The target is a dienelactone hydrolase from Oxalobacteraceae: MPNATTETTDITEARLAGMRTLTVRHADHPTIPVALFYPTKSPTKKMRLGPYAPVVSFNGVPDLPLKGLILLSHGSGGSQLSHVNLALRLAESGYLVAAPQHPGDNWDDRSLVRSETYFAERPRQLSRLLDTLLADALWRDQIPAGRIGALGHSAGGFSVLALAGGMADRQQVLHHCEVTDDDQLFCQLGGDPEVLAEGDAAINFDVQDMRVGAVFAMAPIGVVFAPDSLKRISVPTHVVTAEIDAVLPPKYHGNWLRARVPQAEFEEVPWAGHFSFMAPPLVQLMSAVGDPGEDPPGFDRARYLLRLEQQVIDFFDKTLA

The starting design is a 63-residue minibinder: MTYEEVKKLSDEDFAKLIYKAISDGPSEELATAIWQVIYERAYQGDKSLSEAAQKAMYWNLKD

Predicted structure:
């Protein structure tokens, strides 16, 4: 049993999860709606937030100091609430969590999907969010330099690996989707040969953000990365993949990355599917790539998420110290 | 109001329902029915309700 004196958590007094909204505004870019989660001692209640019903303190008073900041990136077609379970647990443990709804790639707006700039724009939106928080009068003095991490799922997993130094390669995506016939769900997202062939294939996708000190990626897109760029990833990196991923076949994504990022920690979750990393929604979320509420037969998402929540907290506690 | 009743609404009447629910605080059953129909229409490419749906992301439930 660990001794409370060996940890930097607030576990001796219960912490709750506060939540509030923030909007990233930029003259040259669409606004970004953001959910912020943070530690609080303010009372919580069950709230209905879109397709989820978390227990939060909406506009509760922040309980400072913070351990750090975690940028949380949802997968394609998701929302700022897709991983609300992870956001709540991280907040309860002492982190500010900033979860954007990615403009152009969310449940309500798919206009960026399959565009020439898709693989650069998602990570850039995370950097703009970070810029906003580091300039914000309330938060800027609460976020210590060097204690900023990023957490992402699927396209968000790609996005956080890109912030860490991975570079998308449009020509590699074009070639992959021309010669590969068993990665169709990925190729419908950002690898459509007709869309890629119509655009400028030589686009700079170096979106590394040196302010991000550690990344945790859940079932990330893999094959989009130029392999030589992956050696640029030098911050602590953890990748979890789903054994039975029917959306992103492991040989082109999870296992593809494992073979090319030996410096990262890798874990394959037995029996898990692509959506097993998401908070369970209360309604059907309708997706071109499957039902985010379903898991492979016999997989207990609720039980797994309890372990994932602790794993993510432990990772950032260790790597952002 | 049930899911079957909500899904039959016109776009105009559904938007009115959403704004009334935001104002009044819906029951859990109504909130679930509204969000199921919101996602169904968004998946079919219907953007006429985007403003109302975005406002409904952060409502308090009645009771």
């Amino acid at each position: 049993m660990p001794n409370a004196t060996t940890e930097t958590t607030d576990i001796t007094e219960a912490r709750l999860a506060g939540m509030r909204t923030l909007t990233v505004r930029h003259a040259d870019h669409p606004t970004i709606p953001v959910a912020l989660f943070y530690p609080t001692k303010s009372p919580t209640k069950k709230m209905r937030l879109g397709p989820y019903a978390p227990v939060v303190s909406f506009n509760g008073v922040p309980d400072l100091p913070l351990k750090g900041l975690i940028l949380l990136s949802h997968g394609s077609g998701g929302s700022q609430l897709s991983h609300v379970n992870l956001a709540l647990r991280l907040a309860e443990s002492g982190y500010l969590v900033a979860a954007p709804q990615h403009p152009g790639d969310n449940w309500d707006d798919r206009s960026l999907v399959r565009s020439e700039t898709y693989f650069a724009e998602r990570p850039r939106q995370l950097s703009r969010l970070l810029d906003t928080l580091l300039a914000d009068a309330l938060w800027r003095d609460q976020i210590p330099a060097g204690r900023i991490g990023a957490l992402g799922h699927s396209a968000g997993g790609f996005s956080v690996l890109a912030l860490a130094g991975g570079m998308a390669d449009r020509q590699q995506v074009l070639h992959h989707c021309e010669v590969t016939d068993d990665d169709q769900l990925f190729c419908q997202l950002g690898g459509d040969p007709e869309v890629l062939a119509e655009g400028d294939a030589a686009i700079n996708f170096d979106v590394q953000d040196m302010r991000v000190g550690a990344v945790f990626a859940m079932a990330p897109i893999g094959v989009v990365f130029a392999p030589d760029s992956l050696k640029r990833i030098s911050v602590p990196t953890h990748v979890v993949t789903a054994e039975i991923d029917a959306v992103l076949p492991p040989k082109y994504h999870g296992n593809w990355l494992r073979a090319r990022v030996p410096q990262a920690e890798f874990e394959e979750v037995p029996w898990a599917g692509h959506f097993s990393f998401m908070a369970p929604p209360l309604v059907q979320l309708m997706s071109a790539v499957g039902d985010p509420g379903e898991d492979p037969p016999g997989f207990d998402r609720a039980r797994y998420l309890l372990r994932l929540e602790q794993q993510v907290i432990d990772f950032f506690d260790k790597t952002l110290a | 109001m049930t899911y079957e009743e909500v899904k039959k609404l016109s776009d105009e009447d559904f938007a009115k329902l959403i704004y009334k629910a935001i104002s009044d605080g819906p029951s859990e059953e109504l909130a679930t029915a509204i969000w199921q129909v919101i996602y169904e229409r968004a998946y079919q490419g219907d953007k006429s309700l985007s403003e109302a749906a975005q406002k409904a992301m952060y409502w308090n439930l009645k009771d």

The site consists mostly of target loops, including K45 to P51, W107 to D109 and L282 to A288, with M19 and T21 contributed by strand structure. The binder meets it with helices 3 and 4 and the loop that follows. All structures and binding effects here are computed predictions, not experimental findings. Each variant is compared with the parent sequence, meaning the best design so far.

Problem: If we make A53L, do we lose predicted affinity?

Solution: Yes, predicted affinity falls. In binder helix 4, A53 rests against target W107, and leucine keeps that contact. Binder Q36 gains contact with target Q284, but binder Q54 loses its hydrogen bond to target Q101. The extra bulk may disturb how the helix sits.

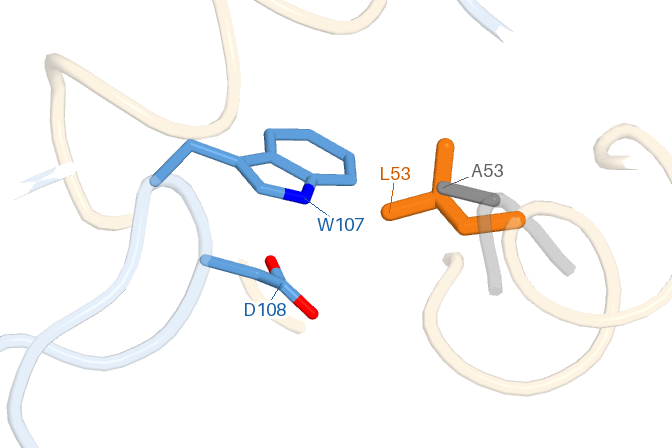
A53L beside target W107 and D108, with the old side chain gray, the new one orange and target residues blue. Here and below, any dashes link polar atoms that lie close in one sampled model; the text counts only contacts that most of the models share.

Problem: Do Q36W and Y39F improve this binder's modelled affinity?

Solution: No, modelled affinity drops. In helix 3, Q36 lies against target V283, whereas tryptophan only grazes target Q284. Phenylalanine at 39 retains tyrosine's contacts with target P51, W107 and L285. That makes Q36W the likelier cause, though neither substitution is tested alone.

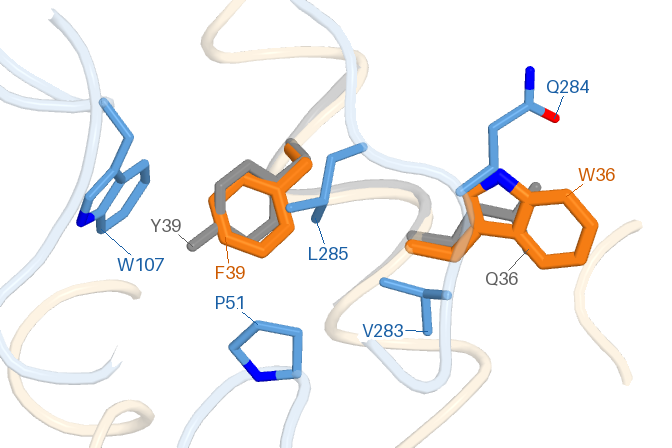
Q36W and Y39F with target P51, W107, V283, Q284 and L285.

Problem: Compared with the parent sequence, is the A31E and A42Y variant expected to bind better?

Solution: No, expected binding declines sharply. These helix 3 alanines sit against target R48 and W107 respectively, and the variant cannot be placed reliably on the target. Larger side chains may not fit, but there are no dependable new contacts to show it.

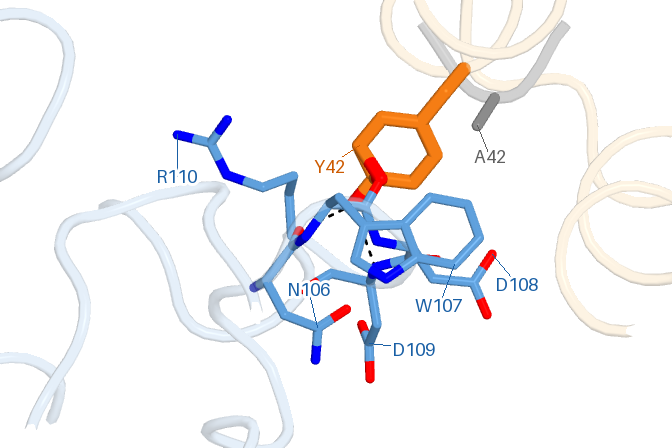
A42Y beside target residues N106 to R110.

Problem: What is the predicted effect of S50A and L61Q on binding?

Solution: Negative. In helix 4, S50 hydrogen-bonds to target D108, which alanine merely brushes. In the binder's loop, L61 has no consistent partner, while glutamine reaches target K45, M47 and R48 and bonds to the R48 backbone. Losing the serine hydroxyl beside a carboxylate plausibly outweighs those gains.

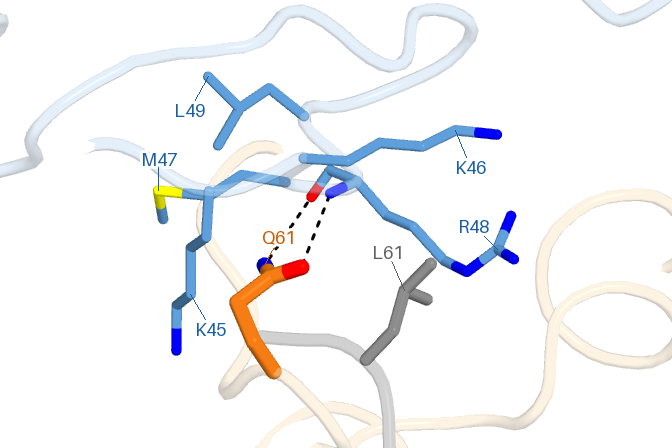
L61Q alongside target residues K45 to L49.

Problem: Do T32D and K55A reduce the binder's modelled hold on the target?

Solution: No, the modelled hold becomes firmer. At position 32 in helix 3, aspartate turns a hydrogen bond with target R48 into a salt bridge while staying against target V283. Position 55 in helix 4 has no lasting target contact before or after. Charge pairing is the likely explanation, although the substitutions are not separated. Both enter the parent sequence.

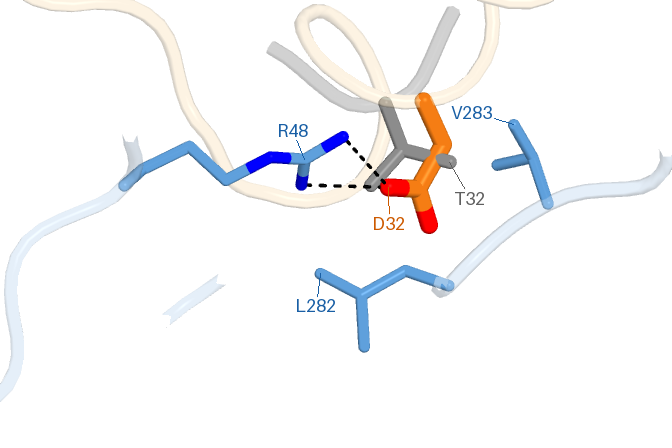
T32D with target R48, L282 and V283.

Problem: If we make W59M, does predicted affinity suffer?

Solution: No, predicted affinity rises greatly, and W59M is carried forward. Both residues at this loop position lean on target R48, but methionine adds a backbone-to-backbone hydrogen bond with it. A slimmer, flexible side chain may let the main chains approach. Binder W35 also trades target P51 for R48, and binder Q36 bonds to the backbone of target Q284.

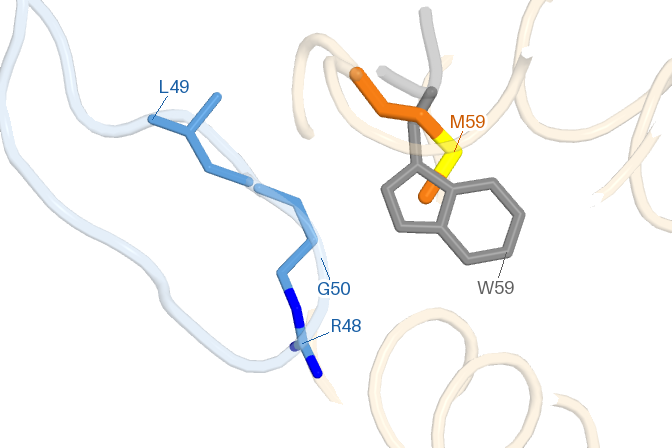
W59M with target R48, L49 and G50.

Problem: Can I38V and A53R improve the computed affinity?

Solution: No, computed affinity drops steeply. Position 38 in helix 3 and position 53 both stay on target W107, and arginine even adds a salt bridge to target D108. However, binder W35 leaves target R48, and binder Q36 leaves target Q284. Arginine may crowd a snug spot, or the shorter valine may cover the ring less well.

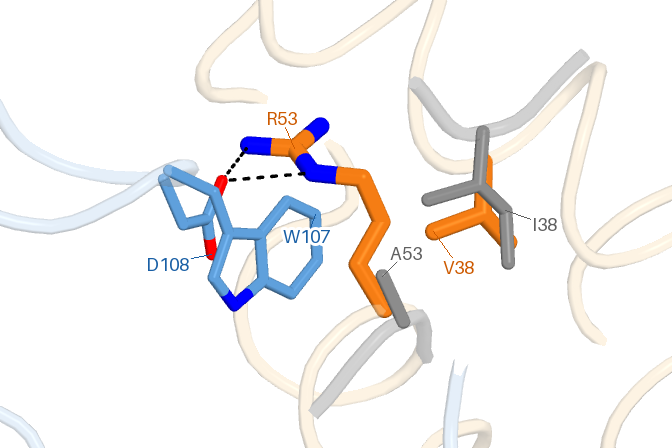
I38V and A53R beside target W107 and D108.

Problem: Against the parent sequence, does the Y39R and A53N variant show improved predicted binding?

Solution: No, predicted binding declines greatly. Arginine at 39 keeps target W107 and L285 but loses P51, while asparagine at 53 still touches target W107. Binder W35 and Q36 also lose contacts. Placing charged and polar groups against this largely nonpolar patch is probably costly.

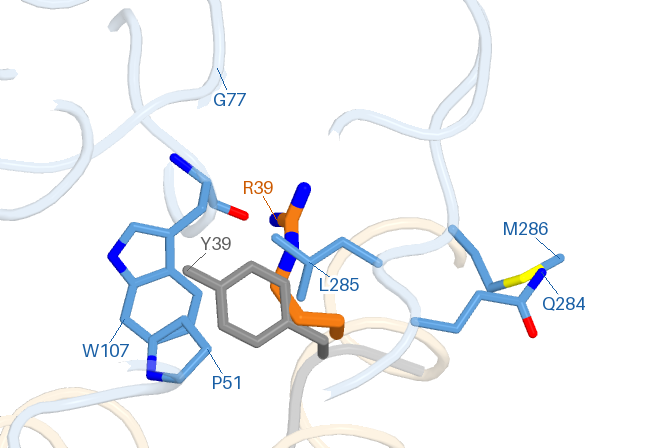
Y39R among target residues including P51, W107 and L285.

Problem: Briefly, what is the expected effect of Q54T and Y58W on binding?

Solution: Strongly negative. In helix 4, Q54 hydrogen-bonds to target Q101 and D108, which threonine seems too short to reach. In the binder's loop, Y58 nestles among target M19, T21, L49 and F58 and hydrogen-bonds to target Q80. Tryptophan keeps only L49 and F58 of these. Either loss could matter.

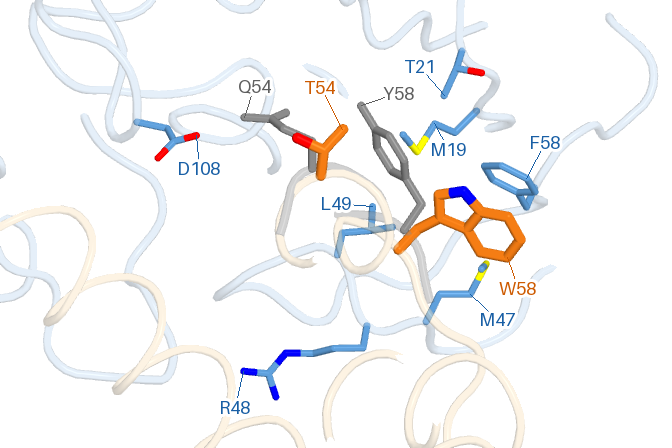
Q54T and Y58W with target residues including M19, T21, L49, F58 and D108.

Problem: Do W35S and Q36V loosen the binder's predicted hold?

Solution: Yes, the predicted hold is reduced. In helix 3, W35 spans target R48, G50 and W107. Serine hydrogen-bonds to target R48 and the G50 backbone and touches P51, but gives up W107. Valine at 36 keeps target V283 and loses Q284. The new polar contacts apparently cannot replace a broad ring and glutamine's reach.

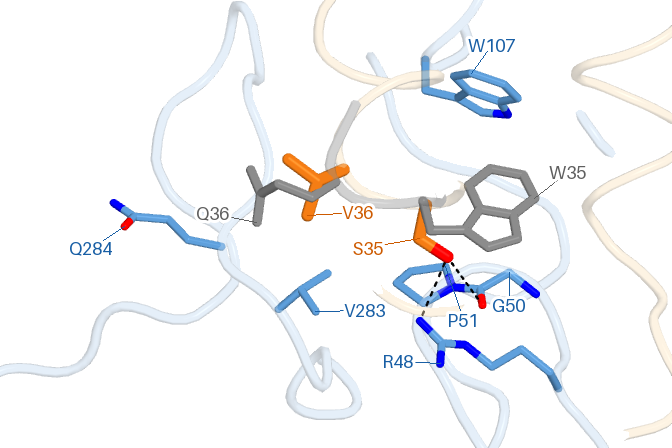
W35S and Q36V with target R48, G50, P51, W107, V283 and Q284.

Problem: If we make A31V and Y58F, do we lose modelled affinity?

Solution: Yes, modelled affinity falls a long way. Valine at 31 touches target R48 as alanine does, although binder W35 loses that arginine. Without its hydroxyl, binder residue 58 loses the hydrogen bond to target Q80, along with contacts to target M19 and F58. The hydroxyl may anchor the ring, but crowding by valine could contribute too.

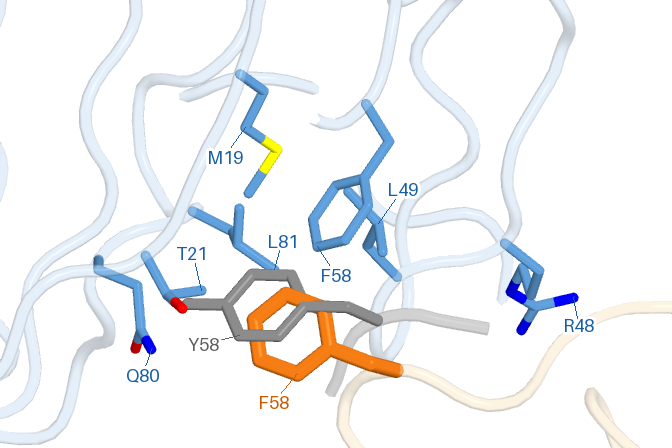
Binder Y58F among target residues including M19, T21, L49, F58 and Q80.

Problem: Would Y39L and A42I improve the expected affinity?

Solution: Yes, expected affinity improves, and both join the parent sequence. Leucine at 39 keeps target L285 while giving up P51 and W107. Isoleucine at 42 keeps alanine's contact with target W107 and extends to D108. These positions lie about a helical turn apart, so shrinking one and enlarging the other may distribute nonpolar bulk better.

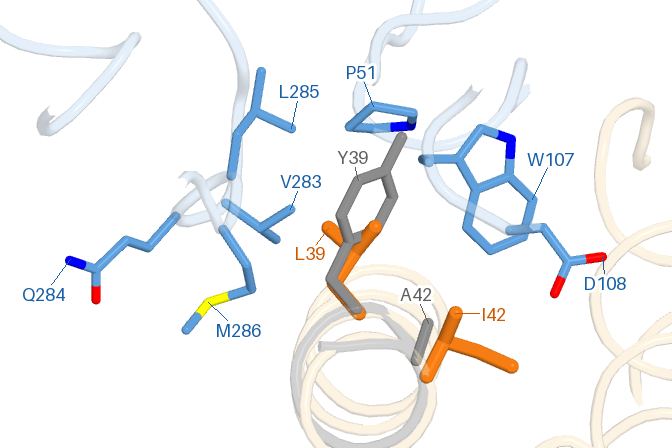
Y39L and A42I with target residues including P51, W107, D108 and L285.

Problem: Next to the parent sequence, does the Q54H variant have better computed binding?

Solution: No, computed binding is about on a par, so the parent sequence keeps Q54. Histidine preserves the hydrogen bond to target D108, loses the one to Q101, and settles against target W107 and D108. The added packing may offset the lost bond.

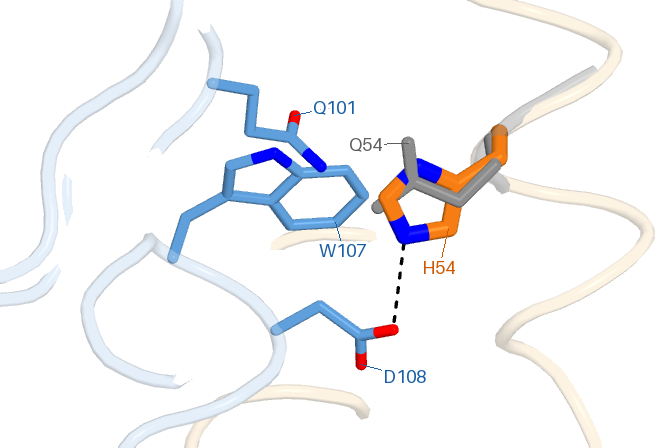
Q54H with target Q101, W107 and D108.

Problem: Do A53Y and L61E weaken the binder's predicted hold on the target?

Solution: Yes, the predicted hold is much reduced. In the parent sequence, A53 meets target W107, and L61 now lies along target K46, M47 and R48. The variant has no trustworthy bound arrangement, so its contacts cannot explain the result. Crowding by tyrosine would be consistent with the other substitutions at 53.

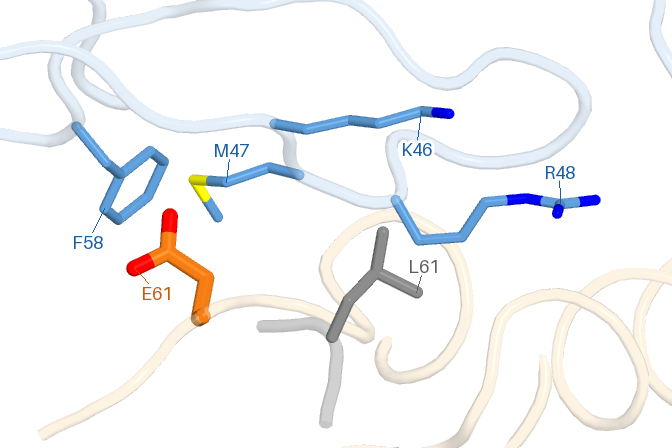
L61E, overlaid on the parent's pose, with target K46, M47, R48 and F58.

The best design carries T32D, Y39L, A42I, K55A and W59M. Its interface is modelled with confidence, and it is predicted to bind far better than the starting design.

Its sequence is: MTYEEVKKLSDEDFAKLIYKAISDGPSEELADAIWQVILERIYQGDKSLSEAAQAAMYMNLKD

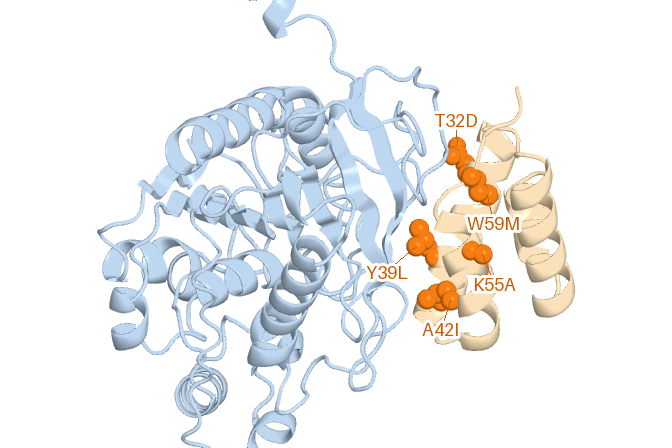
The final complex, with the target pale blue, the binder pale orange and side chains that differ from the start as orange spheres.

So what does this target want from a binder? The predictions favor a nonpolar surround for target W107, supplied by binder W35, I38, I42, A53 and M57, with binder L39 against target L285. Around target R48, they favor a small residue at 31, an aspartate at 32 and methionine at 59. That methionine, with its accompanying backbone hydrogen bond, is the clearest gain from a single substitution.

They also favor keeping the polar links: binder S50 to target D108, glutamine or histidine at 54 to the same aspartate, binder Q36 to the backbone of target Q284, and binder Y58 to target Q80.

The predictions argue against enlarging binder A53, where every replacement tried belongs to a poorer variant. Less certainly, because the evidence comes from paired substitutions, they discourage extra bulk at 31, a small residue at 35, arginine at 39, tyrosine at 42, a short side chain at 54, replacing the tyrosine at 58, and glutamine or glutamate at 61.